A binder for this site, on a membrane protein from Streptomyces, had to cover a chemically mixed surface: nonpolar side chains lay beside loops rich in glycine and proline, with exposed backbone groups and charges of both signs. All structures and binding effects described here were inferred by computation, and none was measured.

Target sequence: MVPPANGEHEEIVSEVADQVTSRRTNKELRTRTGLGLLVPGASTTGKVVPDIVIAPKGSFDDSLEYHDPGAVMLVGEVTSHSTADNDRGPKLRGYAAAGIPFYLLIDRERNQAVLHSLPVGKRYTRKVEVDISQPLSLPEPLGFDLDTSEF

Starting binder, a 92-residue minibinder: SEKERRFREALAFYEEQGKAMKELFEKLLEAGIVSEEELKEGLRLIKEYLKLKMRAYVLGEGKIFREKSPKLIEKMSEIIDKIMDRLEERRQ

The starting design met the target with three helices. On the first, binder Phe13 lay against target Met73, Pro101, Phe102 and Pro141. On the second, binder Tyr49 and Lys53 hydrogen-bonded to the target backbone, while Tyr57 covered target Pro56, Ala71 and Met73. The third followed the target loop from Val120 to Arg123, and formed salt bridges from binder Arg66 to target Asp68 and from binder Asp81 to target Arg123. Each trial changed the best binder so far, called the parent sequence, and was compared with it.

In trial 1, the Gly62Tyr + Ile80Tyr variant was predicted to bind the target far worse than the parent sequence. Binder Tyr62 rested against target Asp68, which the glycine had only grazed. Tyr80 kept the isoleucine's contacts with target Arg123 and Thr125, but binder Met84 lost its contact with that arginine. The larger ring at 80 may have crowded its neighbour, although neither change was tested alone.

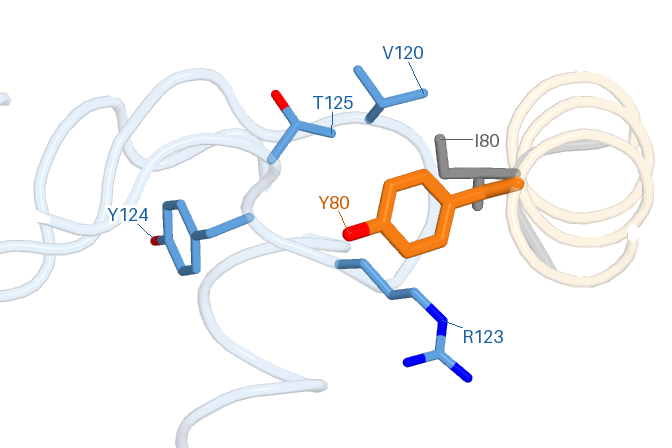
Binder Ile80Tyr beside target Val120, Arg123 and Thr125, with the old side chain gray, the new one orange and target residues blue. Here and below, any dashes link polar atoms that lie close in one sampled model; the text follows the consensus of the predictions, so the two can differ.

In trial 2, Ile80Met left the design with stronger predicted binding. The isoleucine had leaned on target Arg123 and Thr125, whereas the methionine settled against target Val120. A flexible, unbranched side chain may reach this nonpolar spot more comfortably. Binder Arg6 lost contact with target Pro56 elsewhere, and Met80 was carried forward.

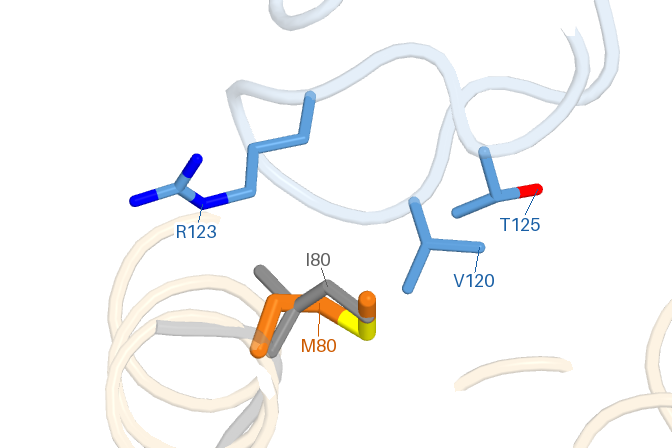
Binder Ile80Met among target Val120, Arg123 and Thr125.

With Leu24Arg + Arg66Gly + Met84Lys in trial 3, the modelled complex seemed more loosely bound. Binder Arg24 kept the leucine's contact with target Thr125 and added a hydrogen bond to its backbone, but sat near target Arg126. Lys84 likewise brought a positive charge against target Arg123, where methionine had been neutral. Gly66 gave up the salt bridge to target Asp68. Charge repulsion, the missing bridge and glycine's poor helix propensity could all have contributed.

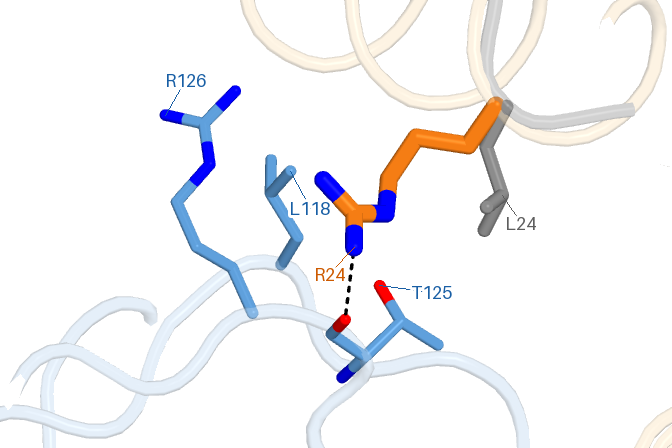
Binder Leu24Arg near target Leu118, Thr125 and Arg126.

The Arg6Met + Glu9Arg + Arg66Val variant of trial 4 was computed to be about as good a binder as the parent sequence. Binder Met6 rested on target Pro56, where the arginine had only brushed target Glu28, and position 9 stayed at the fringe near target Asn26. Val66 lost the bridge to target Asp68, while binder Tyr49 gained a hydrogen bond to the backbone of target Ala97. Either the bridge mattered little or the gains offset it. The changes were not kept.

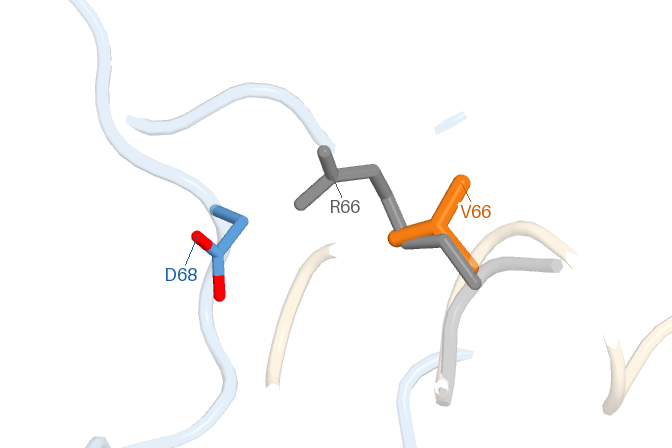
Binder Arg66Val opposite target Asp68.

In trial 5, Ser77Asp left the design an about equally good binder in the prediction. Like the serine, the aspartate hydrogen-bonded to the backbone of target Lys122, and it also lay against that residue and target Gly121. The added contact brought no evident benefit, so the parent sequence kept serine.

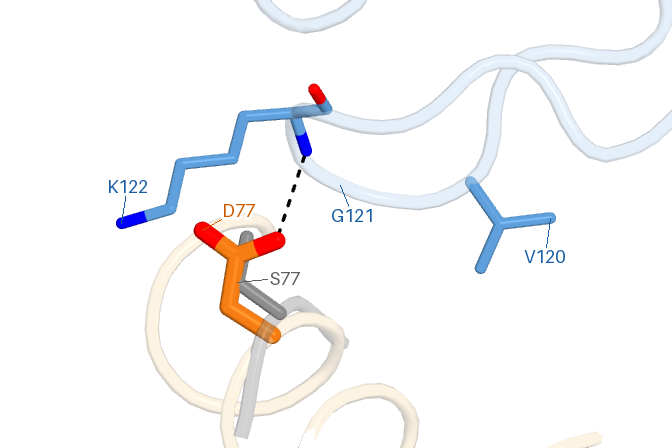
Binder Ser77Asp alongside target Val120, Gly121 and Lys122.

With Tyr57Glu + Arg66Glu + Met80Leu in trial 6, the complex was predicted to be far more loosely bound. The binder could not be placed reliably, so there were no new contacts to interpret. In the parent sequence, Tyr57 had covered target Pro56, Ala71 and Met73, Arg66 had paired with target Asp68, and Met80 had touched target Val120. Putting one carboxylate on a nonpolar patch and another opposite an aspartate was plausibly costly; the leucine's share remained unknown.

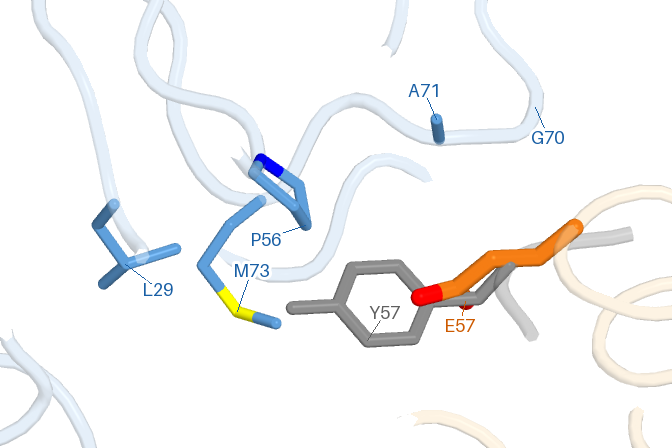
Binder Tyr57Glu with target Pro56, Ala71 and Met73.

Trial 7 made Phe13Leu + Leu24Ala + Tyr57Phe, a variant expected to be a much worse binder than the parent sequence. Binder Leu13 still reached target Met73 and Pro101, but no longer Phe102 or Pro141. Ala24 fell short of target Thr125, and binder Met21 lost target Pro119. Phe57 preserved the tyrosine's contacts, which suggested that the shortened side chains on the first helix were the likelier cause, without clearing the change at 57.

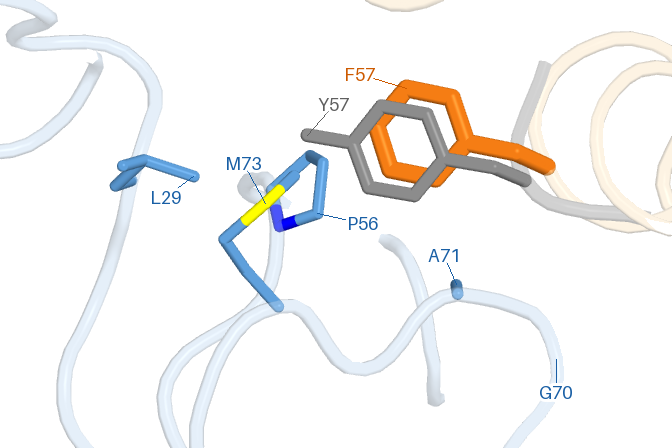
Binder Tyr57Phe against target Pro56, Ala71 and Met73.

In trial 8, Ala20Leu + Ile73Val made the design a stronger predicted binder. Binder Leu20 offered target Leu118 a larger nonpolar partner than alanine had. Val73 retained the isoleucine's contacts with target Ala97 and Gly121 and also met target Lys122. Elsewhere, binder Arg5 formed a salt bridge with target Glu28, and binder Tyr49 and Lys53 gained hydrogen bonds to the backbone of target Ala97 and Pro69, respectively. The helices may have seated better as a whole. Both changes entered the parent sequence, with the credit undivided.

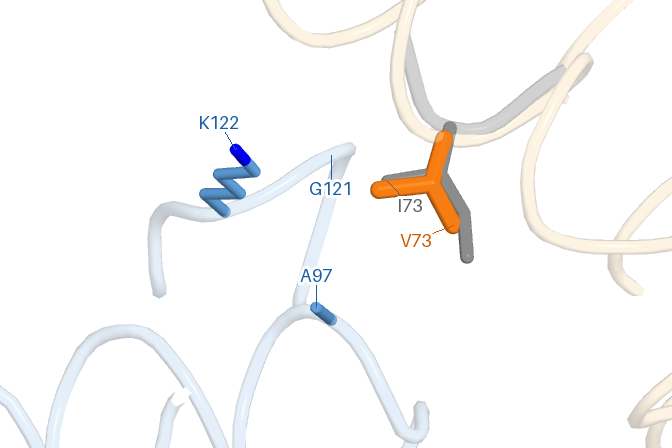
Binder Ile73Val beside target Ala97, Gly121 and Lys122.

With Arg6Leu + Ser77Pro in trial 9, the computed complex seemed much more loosely bound. Binder Leu6 lay against target Glu28 and Pro56, where the arginine had made little contact. Pro77 lost the serine's hydrogen bond to the backbone of target Lys122 and only skimmed target Gly121. Binder Met21 and Ile46 also came away from the same loop. Proline lacks the amide hydrogen that a helix relies on, so it probably distorted the third helix.

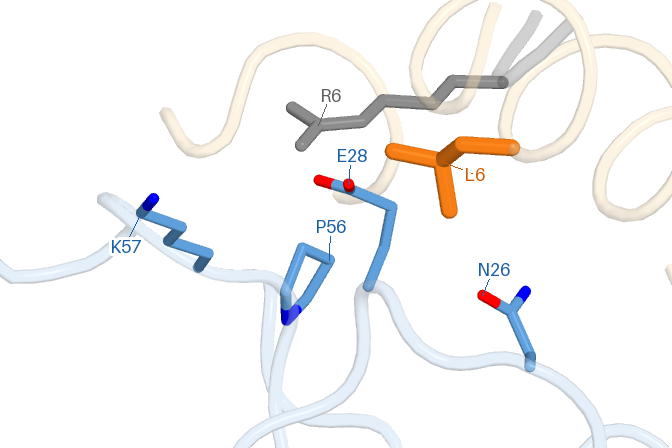
Binder Arg6Leu near target Glu28, Pro56 and Lys57.

The Phe13Ala variant of trial 10 was predicted to be a far worse binder than the parent sequence. The ring had spanned target Met73, Pro101, Phe102 and Pro141, whereas alanine made no lasting contact. Binder Met21 also lost target Pro119, and binder Lys53 lost its hydrogen bond to target Pro69. As a lone change, this tied a large effect directly to position 13, most likely through leaving a hydrophobic pocket unfilled.

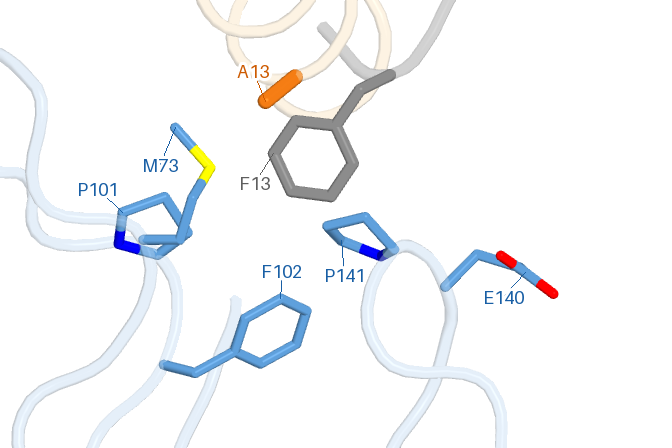
Binder Phe13Ala facing target Met73, Pro101, Phe102 and Pro141.

In trial 11, Gln17Trp + Met80Phe left predicted binding much weaker. Binder Trp17 lay on target Leu118 and Pro119, where the glutamine had hardly engaged, and Phe80 touched target Val120 and Thr125, as the methionine by then did. However, binder Met21 lost target Pro119 and binder Leu24 lost target Thr125. The bulky rings may have propped neighbouring side chains away from the surface.

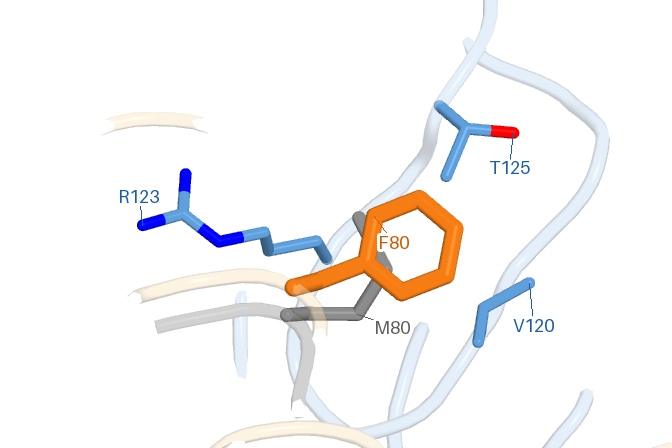
Binder Met80Phe among target Val120, Arg123 and Thr125.

With Phe13Ile + Leu20Tyr + Glu74Lys in trial 12, the modelled complex seemed far less tightly bound. Binder Ile13 kept target Met73 and Pro101 but missed Phe102 and Pro141. Tyr20 stayed on target Leu118, and binder Gln17 gained contacts nearby, while binder Met21 and Leu24 lost packing. Lys74 gave up the glutamate's salt bridge with target Lys122. An underfilled pocket, crowding around position 20 and the charge reversal were all plausible causes.

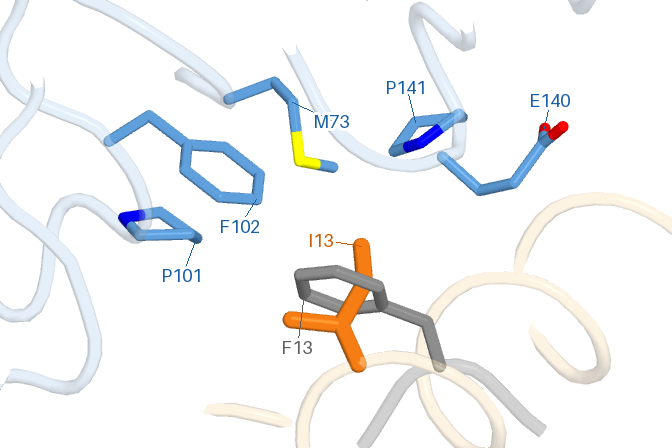
Binder Phe13Ile with target Met73, Pro101, Phe102 and Pro141.

In trial 13, the Ser77Glu variant was expected to bind about as well as the parent sequence. The glutamate preserved the hydrogen bond to the backbone of target Lys122 and added packing and a salt bridge with target Arg123, while binder Ile46 lost target Val120. A surface ion pair often barely repays the cost of shedding water, which may explain the even result. Serine stayed.

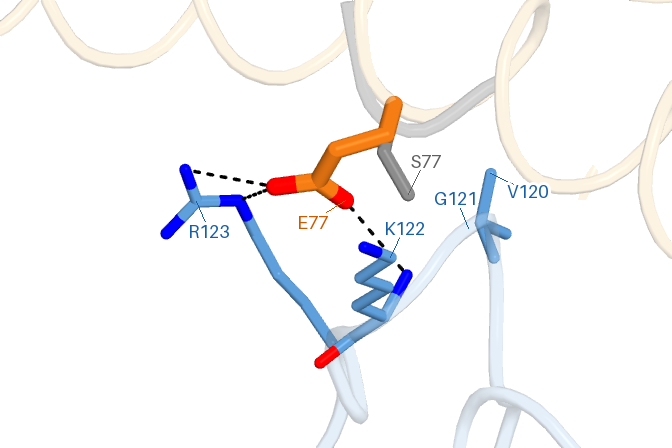
Binder Ser77Glu alongside target Gly121, Lys122 and Arg123.

In trial 14, Phe13Arg + Arg66Glu left the design with far weaker computed binding. Of the pocket that phenylalanine had filled, binder Arg13 touched only target Met73, suggesting that a long charged chain could not stand in for a nonpolar ring. Glu66 lost the salt bridge to target Asp68. Because trial 4 had tolerated losing that bridge, position 13 was the stronger suspect, though an acid at 66 could have carried its own cost.

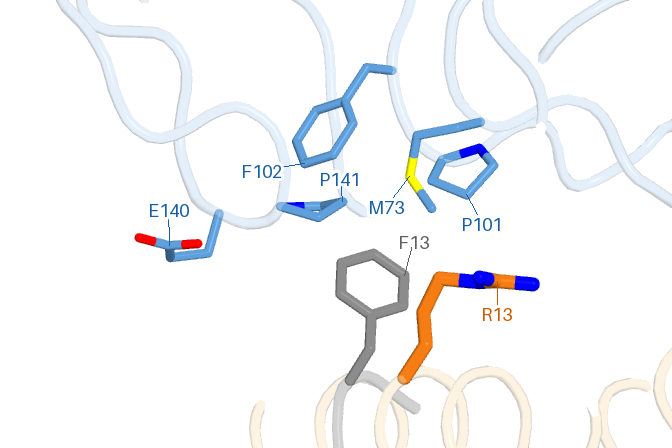
Binder Phe13Arg near target Met73, Pro101, Phe102 and Glu140.

With Gln17Trp + Lys53His + Arg66Tyr in trial 15, the predicted complex seemed much more loosely bound, and the binder sat in a different pose. Binder Lys53 had hydrogen-bonded to the backbone of target Pro69 and Gly70; the shorter histidine instead rested on target Pro101. Tyr66 traded the bridge to target Asp68 for a hydrogen bond to target Asp62, and Trp17 spread over target Pro101, Leu118 and Pro119. These new contacts apparently did not make up for the original arrangement.

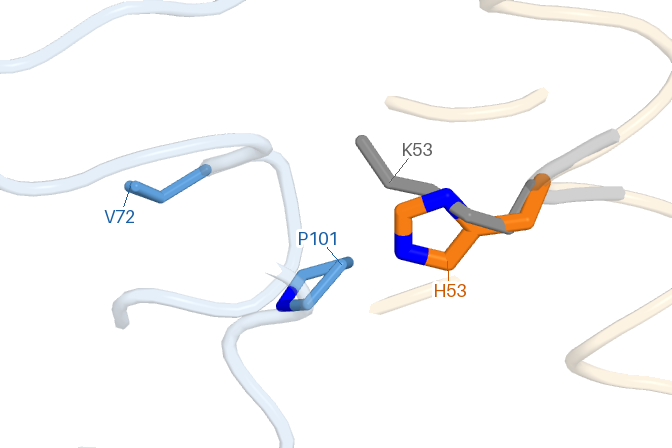
Binder Lys53His near target Val72 and Pro101, with the old binder laid onto the new pose.

The Met21Leu + Tyr49Arg + Met76Glu variant of trial 16 was predicted to be a better binder than the parent sequence. Binder Leu21 kept target Leu118 and Val120 and exchanged target Pro119 for Thr125. Arg49 hydrogen-bonded to the backbone of target Ala96 and Ala97, where the tyrosine had bonded to Ala97 and Gly99; arginine generally suits the free carbonyls at the end of a helix. Glu76 retained the methionine's packing on target Val120 and Gly121 and added a hydrogen bond to the latter's backbone. All three changes were carried forward, and any could have contributed.

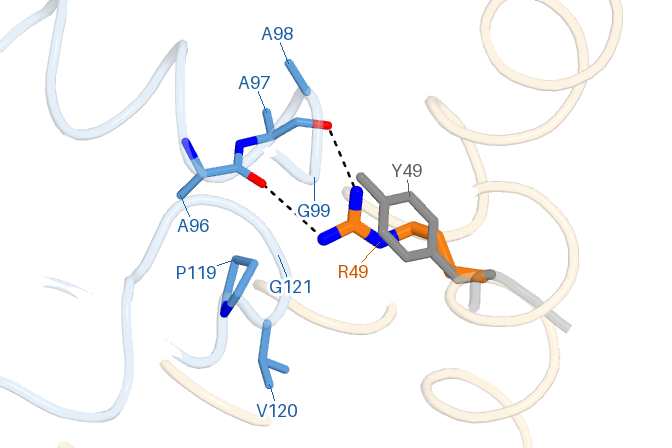
Binder Tyr49Arg beside target Ala96, Ala97 and Gly99.

In trial 17, Leu21Met + Glu76Met + Asp81Glu left the design a weaker predicted binder. Binder Met21 returned from target Thr125 to Pro119, and Met76 lost both packing and hydrogen bonding with target Gly121. Glu81 maintained the aspartate's salt bridge to target Arg123. Since Arg49 remained, the result suggested that Leu21, Glu76 or both had been useful, although the longer acid at 81 might also have cost something.

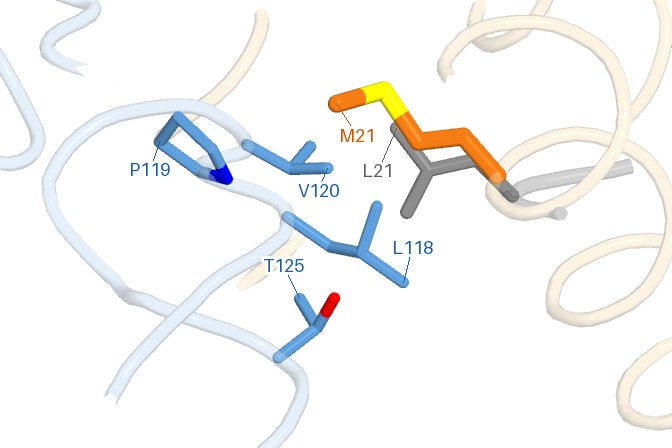
Binder Leu21Met among target Leu118, Pro119, Val120 and Thr125.

The best design was therefore that of trial 16, carrying Ala20Leu + Met21Leu + Tyr49Arg + Ile73Val + Met76Glu + Ile80Met. It was predicted to bind far better than the starting design, and its interface was modelled with confidence.

Final binder sequence: SEKERRFREALAFYEEQGKLLKELFEKLLEAGIVSEEELKEGLRLIKERLKLKMRAYVLGEGKIFREKSPKLVEKESEIMDKIMDRLEERRQ

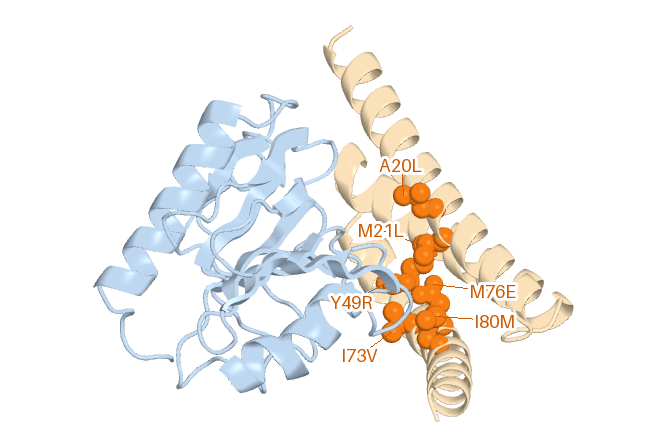
The whole final complex, with the target pale blue, the binder pale orange and side chains that differ from the start as orange spheres.

The predictions most clearly favored phenylalanine at binder position 13, filling the pocket of target Met73, Pro101, Phe102 and Pro141. Over target Leu118, Val120 and Thr125 they favored medium-sized nonpolar side chains: leucines at binder positions 20, 21 and 24 and methionine at 80, with valine nearby at 73. Of the gains, only Met80 was shown alone. The best design also kept an aromatic ring at 57 over target Pro56, Ala71 and Met73.

Among polar contacts, the favored designs reached the target backbone through binder Arg49, Lys53, Glu76 and position 77, where serine, aspartate and glutamate served about equally. Salt bridges from binder Arg66 and Asp81 to target Asp68 and Arg123 persisted, though the first seemed replaceable and an extra one from 77 added no clear benefit. The predictions argued against shrinking Phe13 and, on the evidence of combined changes, against charge at 13 or 57, bulky aromatics at 17, 20 or 80, proline at 77, and positive side chains beside target Arg123 and Arg126.